The target was the multifunctional methyltransferase subunit TRM112 from Trypanosoma.

Target sequence: MRLLTHNFLCCIQCQSFPLQLQATELEVLASEYNPEFIRTMLARMDYTYLVEAFNSLRSQKQDQVDAGNVLPEKLEDVDLSDDSRDLKAVHYAIQDVAIREGALRCPQCKREYPIREFIPDMIAAEH

Starting minibinder: QEVEFEFERISEDRLYVEVRKVDSDELLFRALIEREDDGSWRFTVRIYFDSDGSDFEEIVFRVSPPPGEISLEHALKIFQQYLARVIRFLLK

Predicted complex (target, then binder):
Amino acid sequence: MRLLTHNFLCCIQCQSFPLQLQATELEVLASEYNPEFIRTMLARMDYTYLVEAFNSLRSQKQDQVDAGNVLPEKLEDVDLSDDSRDLKAVHYAIQDVAIREGALRCPQCKREYPIREFIPDMIAAEH
Amino acid sequence: QEVEFEFERISEDRLYVEVRKVDSDELLFRALIEREDDGSWRFTVRIYFDSDGSDFEEIVFRVSPPPGEISLEHALKIFQQYLARVIRFLLK
Repeated sequence: MRLLTHNFLCCIQCQSFPLQLQATELEVLASEYNPEFIRTMLARMDYTYLVEAFNSLRSQKQDQVDAGNVLPEKLEDVDLSDDSRDLKAVHYAIQDVAIREGALRCPQCKREYPIREFIPDMIAAEH
Repeated sequence: QEVEFEFERISEDRLYVEVRKVDSDELLFRALIEREDDGSWRFTVRIYFDSDGSDFEEIVFRVSPPPGEISLEHALKIFQQYLARVIRFLLK
């Protein structure tokens, strides 16, 4: 699961957003850089939640998350130029970094959803 | 923005859905909806971030009933709020 997906996933039980993210296995898989795509996604995403999620992954997997890819705290501080370090850091955070194994937890109802083989498994309704 | 839903009923237990933008014909997502042996419904969703369909994220949703089976209509109703959120994100 990539953080692009995390940014719109809500709890299927209570609709809380964002979900708490735990990574047990992380992969960094280089992908094609497209600055126009990154600007388009920045217009759709909750940027504050992206920064929080990415910093959380860095703290959980320090040896795997490149320290040179730093996200500005605020969307307004992101340099939107094509060769920007900021856009390349966003690309790294939303496309290159993928959670292979982990969990999503609702902070409200405490329901936990597994991530297995990069796929979140969102199970609705039990008892 | 407008979207078009294309439905294909494969069987009593399987439904395929494709959603595209009307103006550009851009593929937004595909879903395979299947009844499991235990009476639950599995929604395998692929969300596309490019026009050629090569870059996507996959999400599985499951709707597990209390004792007894639920109809496809009931499963879709539970899932509907979530689909609306995904569509709003992709169209924003």

All structures, and every verdict on whether binding rose, fell or held, were computed rather than measured.

The first variant was F89P/L90W. In the binder's helix, Phe89 lay against the target's Leu4, Phe8, Arg44 and Met45, while Leu90's backbone hydrogen-bonded to Arg44. With both mutations introduced, predicted binding held steady, so the starting design remained the baseline, to be replaced only by an improvement. Pro89 touched just Phe8, but Trp90 reached Phe8 and Arg44, perhaps compensating.

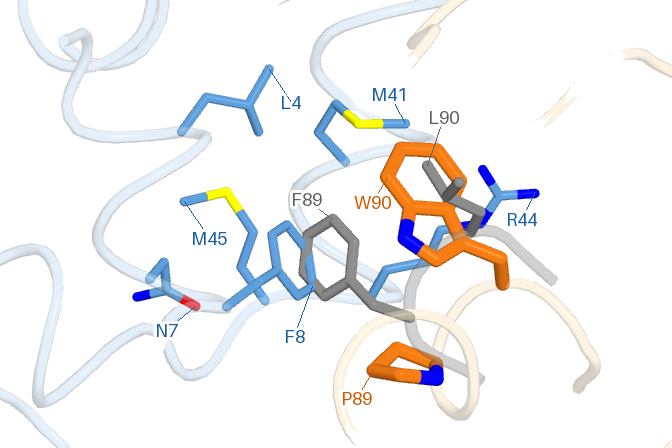
F89P/L90W near target Phe8 and Arg44, with old side chains gray, new ones orange and target residues blue. These views use one predicted model apiece and draw its polar contacts as dashes; only those that persist from model to model count as bonds in the text.

R62Y/L90E changed Leu90 again, along with Arg62, which formed a salt bridge with target Asp121 and backbone hydrogen bonds with Met122 and Ala124. The computed consequence was a loss of binding. The binder shifted, Tyr62 only grazed the target, and Glu90 made no lasting contact. Either mutation could have been responsible.

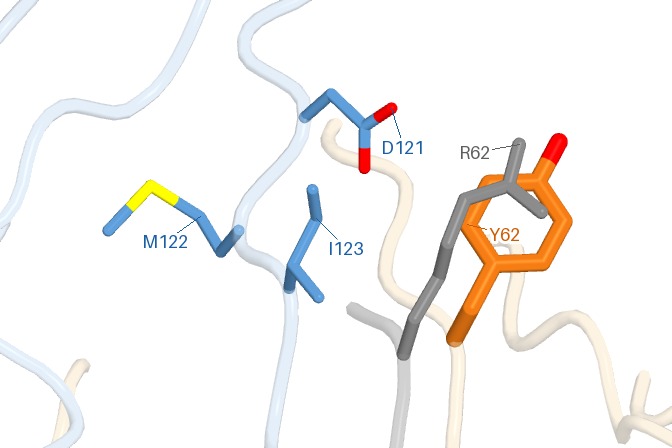
R62Y beside target Asp121, Met122 and Ile123.

In F49W/V60Q, the loop residue Phe49 had touched target Leu4, Phe8 and Phe37, and the strand residue Val60 had touched Ile119 and Asp121. This variant was predicted to bind about as well as the baseline. Trp49 kept its partners and added target Met41, while Gln60 preserved the backbone bonds to Pro120 and Met122, suggesting some latitude at both positions.

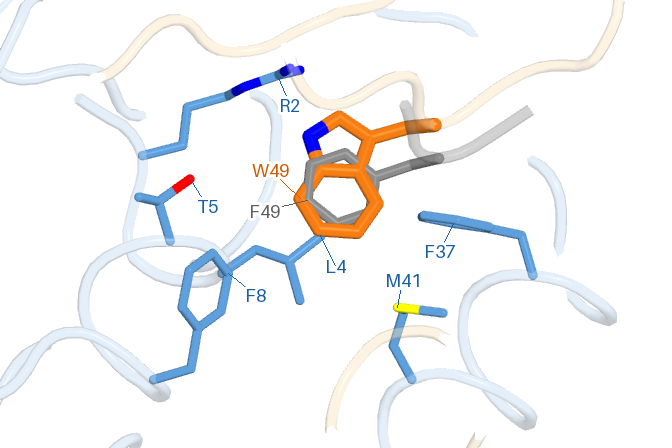
F49W among target Leu4, Phe8, Phe37 and Met41.

R62I/R85V replaced two arginines: the partner of target Asp121, and a helix residue that bonded to target Phe8's backbone and touched Cys10 and Phe17. According to the prediction, it bound worse than the baseline. Ile62 lost the salt bridge and the Ala124 bond, and Val85 retained only Cys10. The missing polar interactions were the likely cost.

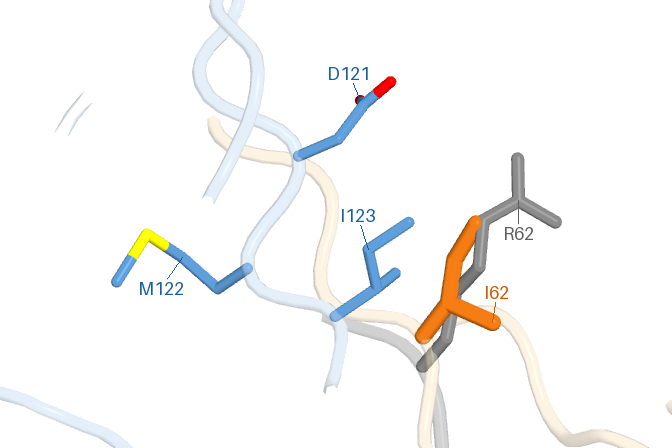
R62I with target Asp121, Met122 and Ile123.

F49L/L90A shrank the side chains facing the target's Leu4, Phe8 and Phe37 patch and its Arg44. When these mutations entered the baseline, modelled binding declined. Leu49 no longer reached Phe8, and Ala90 scarcely met Arg44, so the smaller residues may have covered too little surface.

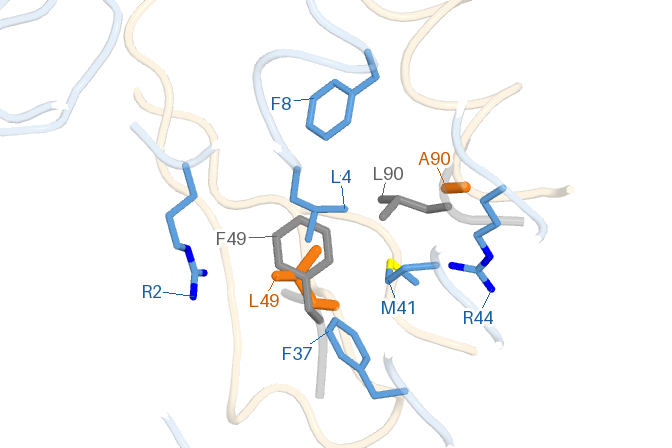
F49L/L90A near target Leu4, Phe8, Phe37 and Arg44.

F49I/F61P altered the same loop position together with Phe61, a strand residue resting on target Met122. The predicted effect on complex formation was a loss. The binder moved, Ile49 ended up against target Glu36, Phe37 and Thr40, and bonds to target Arg2 disappeared. Proline lacks a backbone NH and suits strands poorly, so it may have disturbed the pairing with the target.

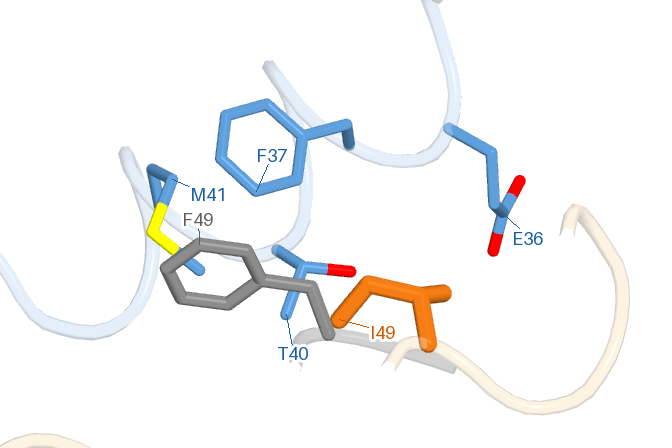
F49I near target Glu36, Phe37 and Thr40, with the old binder overlaid on the new pose.

R62Y/K92R returned to the arginine paired with target Asp121 and also changed the binder's terminal lysine, which leaned on target Arg44. The variant was a weaker predicted binder than the baseline. Tyr62 kept both backbone bonds, and Arg92 added a hydrogen bond to Arg44's backbone. That made the lost salt bridge the leading suspect.

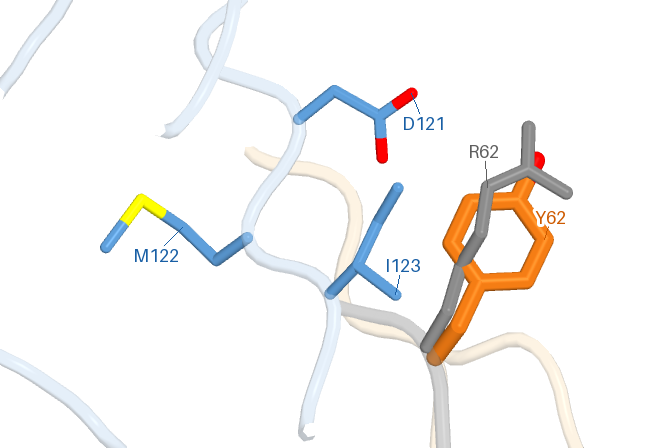
R62Y alongside target Asp121, Met122 and Ile123.

V63I/P66E involved a strand valine that only brushed target Ala124 and a loop proline with no consistent contact. The prediction had it binding better, and it became the new baseline. Ile63 still only brushed Ala124, but binder Glu66 and Ser64 both formed backbone hydrogen bonds with target Glu126, which also met binder Ile70 and His74. Removing proline plausibly freed the backbone to extend the strand pairing, though neither mutation was tested alone.

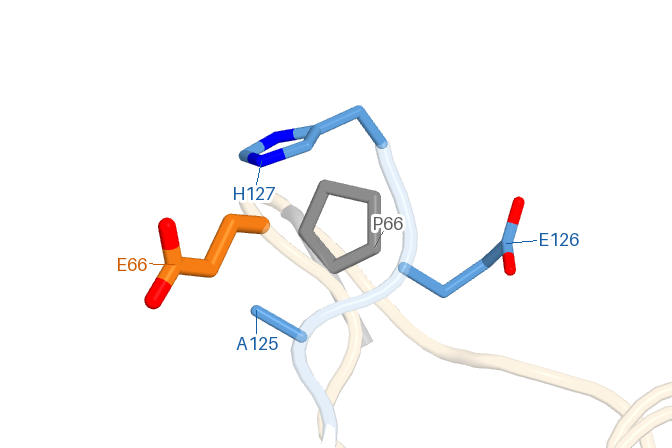
P66E beside target Ala125, Glu126 and His127.

R85V/F89Y changed two helix residues: Arg85, now touching target Cys10, and Phe89, touching target Phe8, Arg44 and Met45. With this pair in place, predicted binding fell sharply. The binder repositioned, and Tyr89 left Arg44 and Met45, hydrogen-bonding to target Asn7 instead. Its hydroxyl may have suited the old site poorly, although R85V had also appeared in an earlier loss.

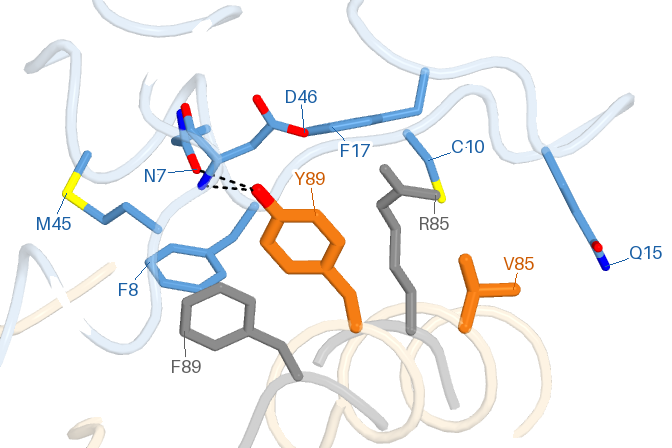
R85V/F89Y near target Asn7, Phe8, Cys10 and Phe17, with the old binder overlaid on the new pose.

D55W/F89P combined another change at Phe89 with one at Asp55, a loop residue salt-bridged to target Arg2. The computed result was weaker binding. In a shifted pose, Trp55 lay against target Glu36 and Phe37, while Pro89 had no stable partner. Unlike in the first variant, there was no Trp90 that might offset the missing ring.

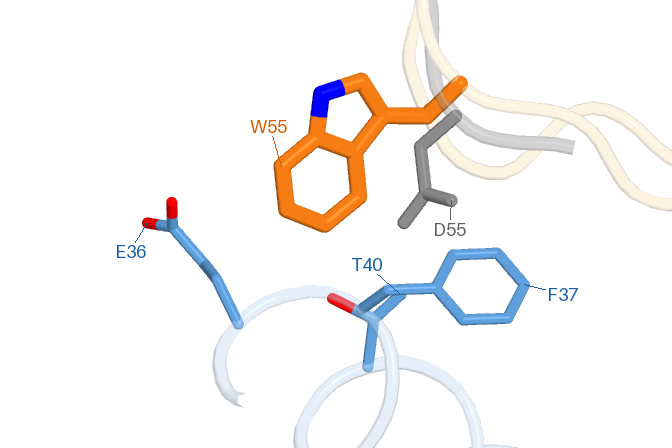
D55W near target Glu36, Phe37 and Thr40, with the old binder superimposed on the new pose.

R62Y/S64K replaced the partner of target Asp121 along with Ser64, whose backbone paired with target Ala124 and Glu126. This variant was predicted to be a far weaker binder than the baseline. Tyr62 retained its backbone bonds but had no salt bridge, and Lys64 hardly engaged the target. Losing a charge pair and part of the strand pairing together probably accounted for the large drop.

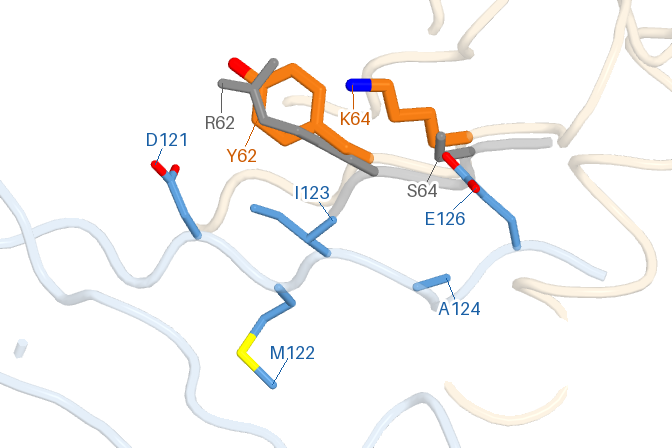
R62Y/S64K along target Asp121, Ile123, Ala124 and Glu126.

In F61M/P67R, Phe61 had contacted target Ile12 and Met122, while the loop residue Pro67 had no regular partner. According to the prediction, the variant bound better, and both mutations joined the baseline. Met61 kept the same partners, Arg67 stayed unengaged, and binder Tyr82 gained a contact with Met122. Flexible methionine may have let this hydrophobic cluster fit more closely.

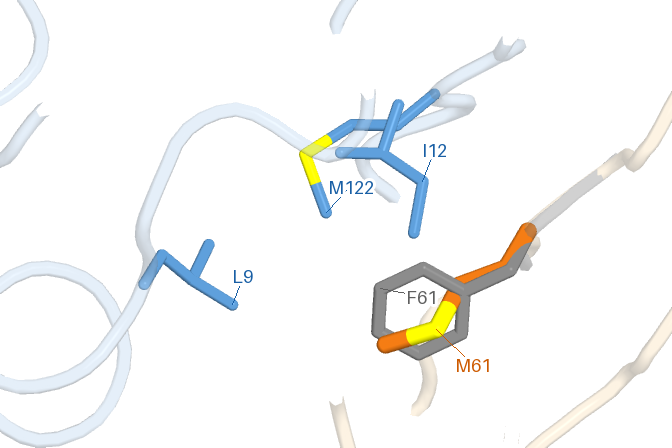
F61M among target Leu9, Ile12 and Met122.

S54I/D55P changed two loop neighbors, of which only Asp55 engaged the target, through Arg2. When they were introduced, predicted binding stayed about level. Neither new residue held a contact, and binder Glu57 also lost its salt bridge to Arg2. Binder Phe56 settled against target Arg2 and Leu4, possibly making up the difference.

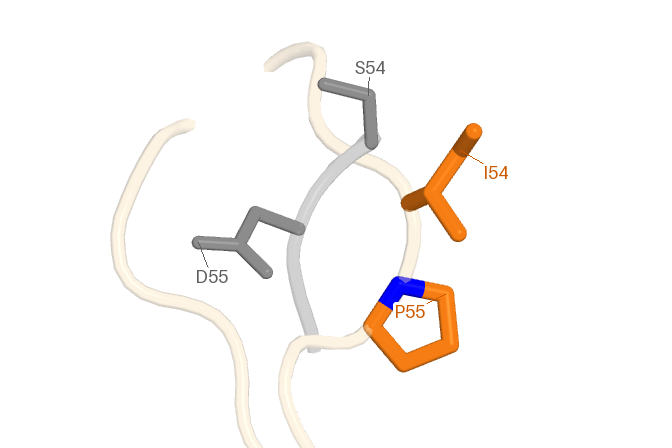
S54I/D55P with the old binder overlaid on the new pose and no target residue near enough to draw.

I47M/M61F changed a strand isoleucine touching target Phe8 and restored phenylalanine beside target Ile12 and Met122. The modelled consequence was a loss of binding. Both positions kept their partners, but binder Tyr82 lost Met122. This fit the idea that Met61 helped its neighbor pack, although I47M might also have contributed.

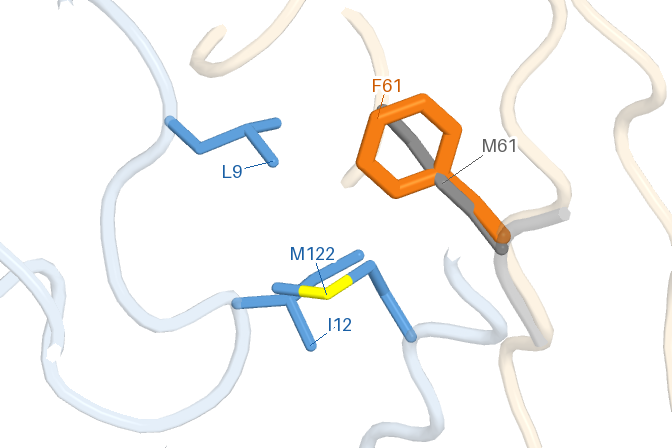
M61F among target Leu9, Ile12 and Met122.

E26R/Y82I altered a loop glutamate with no persistent contact and the helix tyrosine that touched target Cys10, Ile12 and Met122 and bonded to Cys10's backbone. The variant was essentially no different from the baseline in predicted binding. Ile82 kept only Ile12, and Arg26 sat near the target's likewise positive Arg44. The contacts did not explain why this was tolerated.

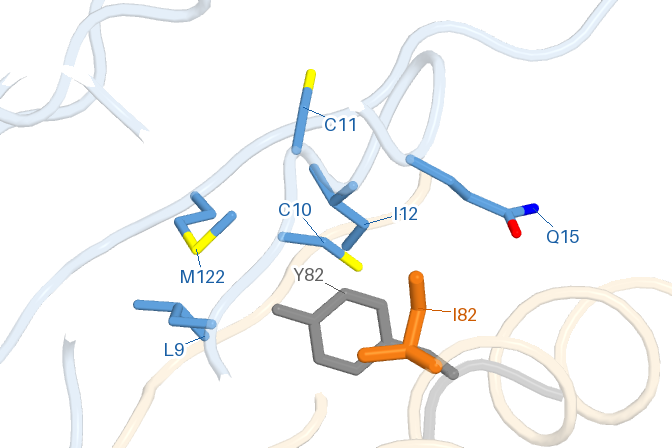
Y82I near target Cys10, Ile12 and Met122.

D55P/S64G replaced the aspartate paired with target Arg2 and the serine that touched target Ile123 while bonding to Ala124 and Glu126. The prediction placed its binding below the baseline's. Gly64 kept its backbone bonds but lost Ile123, and binder Glu66 lost its backbone bond to Glu126. Since D55P had been tolerated earlier, glycine loosening the strand seemed the likelier cause.

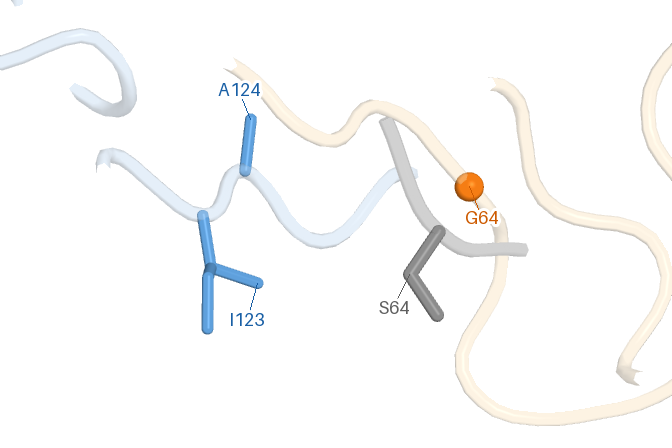
S64G beside target Ile123 and Ala124.

D55W/I63R changed that same aspartate and Ile63, which by now rested on target Ile12. With these mutations, computed binding dropped steeply. Trp55 met target Leu4, Phe37 and Gln95, and Arg63 traded Ile12 for a salt bridge with target Glu126. Binder Phe49, Val60 and Ser64 each lost a partner, suggesting that the new contacts came at the expense of better packing.

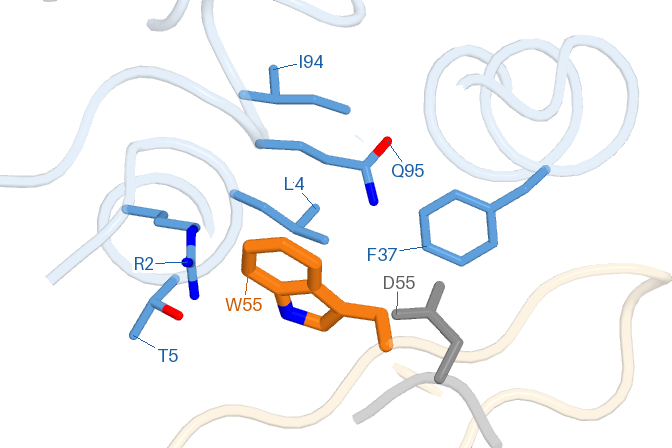
D55W near target Leu4, Phe37 and Gln95, with the old binder overlaid on the new pose.

The best design overall carried F61M/V63I/P66E/P67R. It was predicted to bind far better than the starting design, with a confidently modelled interface.

Final sequence: QEVEFEFERISEDRLYVEVRKVDSDELLFRALIEREDDGSWRFTVRIYFDSDGSDFEEIVMRISPERGEISLEHALKIFQQYLARVIRFLLK

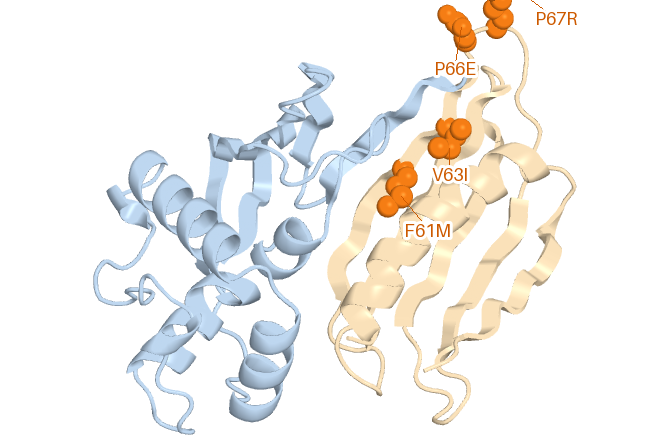
The final complex, with the target pale blue, the binder pale orange and the mutated side chains as orange spheres.

Against this target, the predictions favored a binder strand paired backbone to backbone with target Pro120 through Glu126, using binder positions 60, 62, 64 and 66. Along it, they preferred arginine at 62 opposite target Asp121, serine at 64, and the hydrophobic Met61 and Ile63 against target Ile12. Position 60 accepted valine or glutamine. Both improvements also replaced a loop proline just beyond the strand, at 66 or 67, though paired mutations left individual credit uncertain.

The predictions also favored large, nonpolar aromatic side chains around target Leu4, Phe8 and Phe37: phenylalanine or tryptophan at binder position 49, and phenylalanine at 89, whose removal was tolerated only alongside Trp90. The salt bridges to target Arg2 and the hydrogen bond from binder Tyr82 appeared more dispensable. The disfavored variants were those that replaced Arg62 or Ser64, put proline at 61 or arginine at 63, shrank Phe49 or Arg85, or placed tryptophan at 55.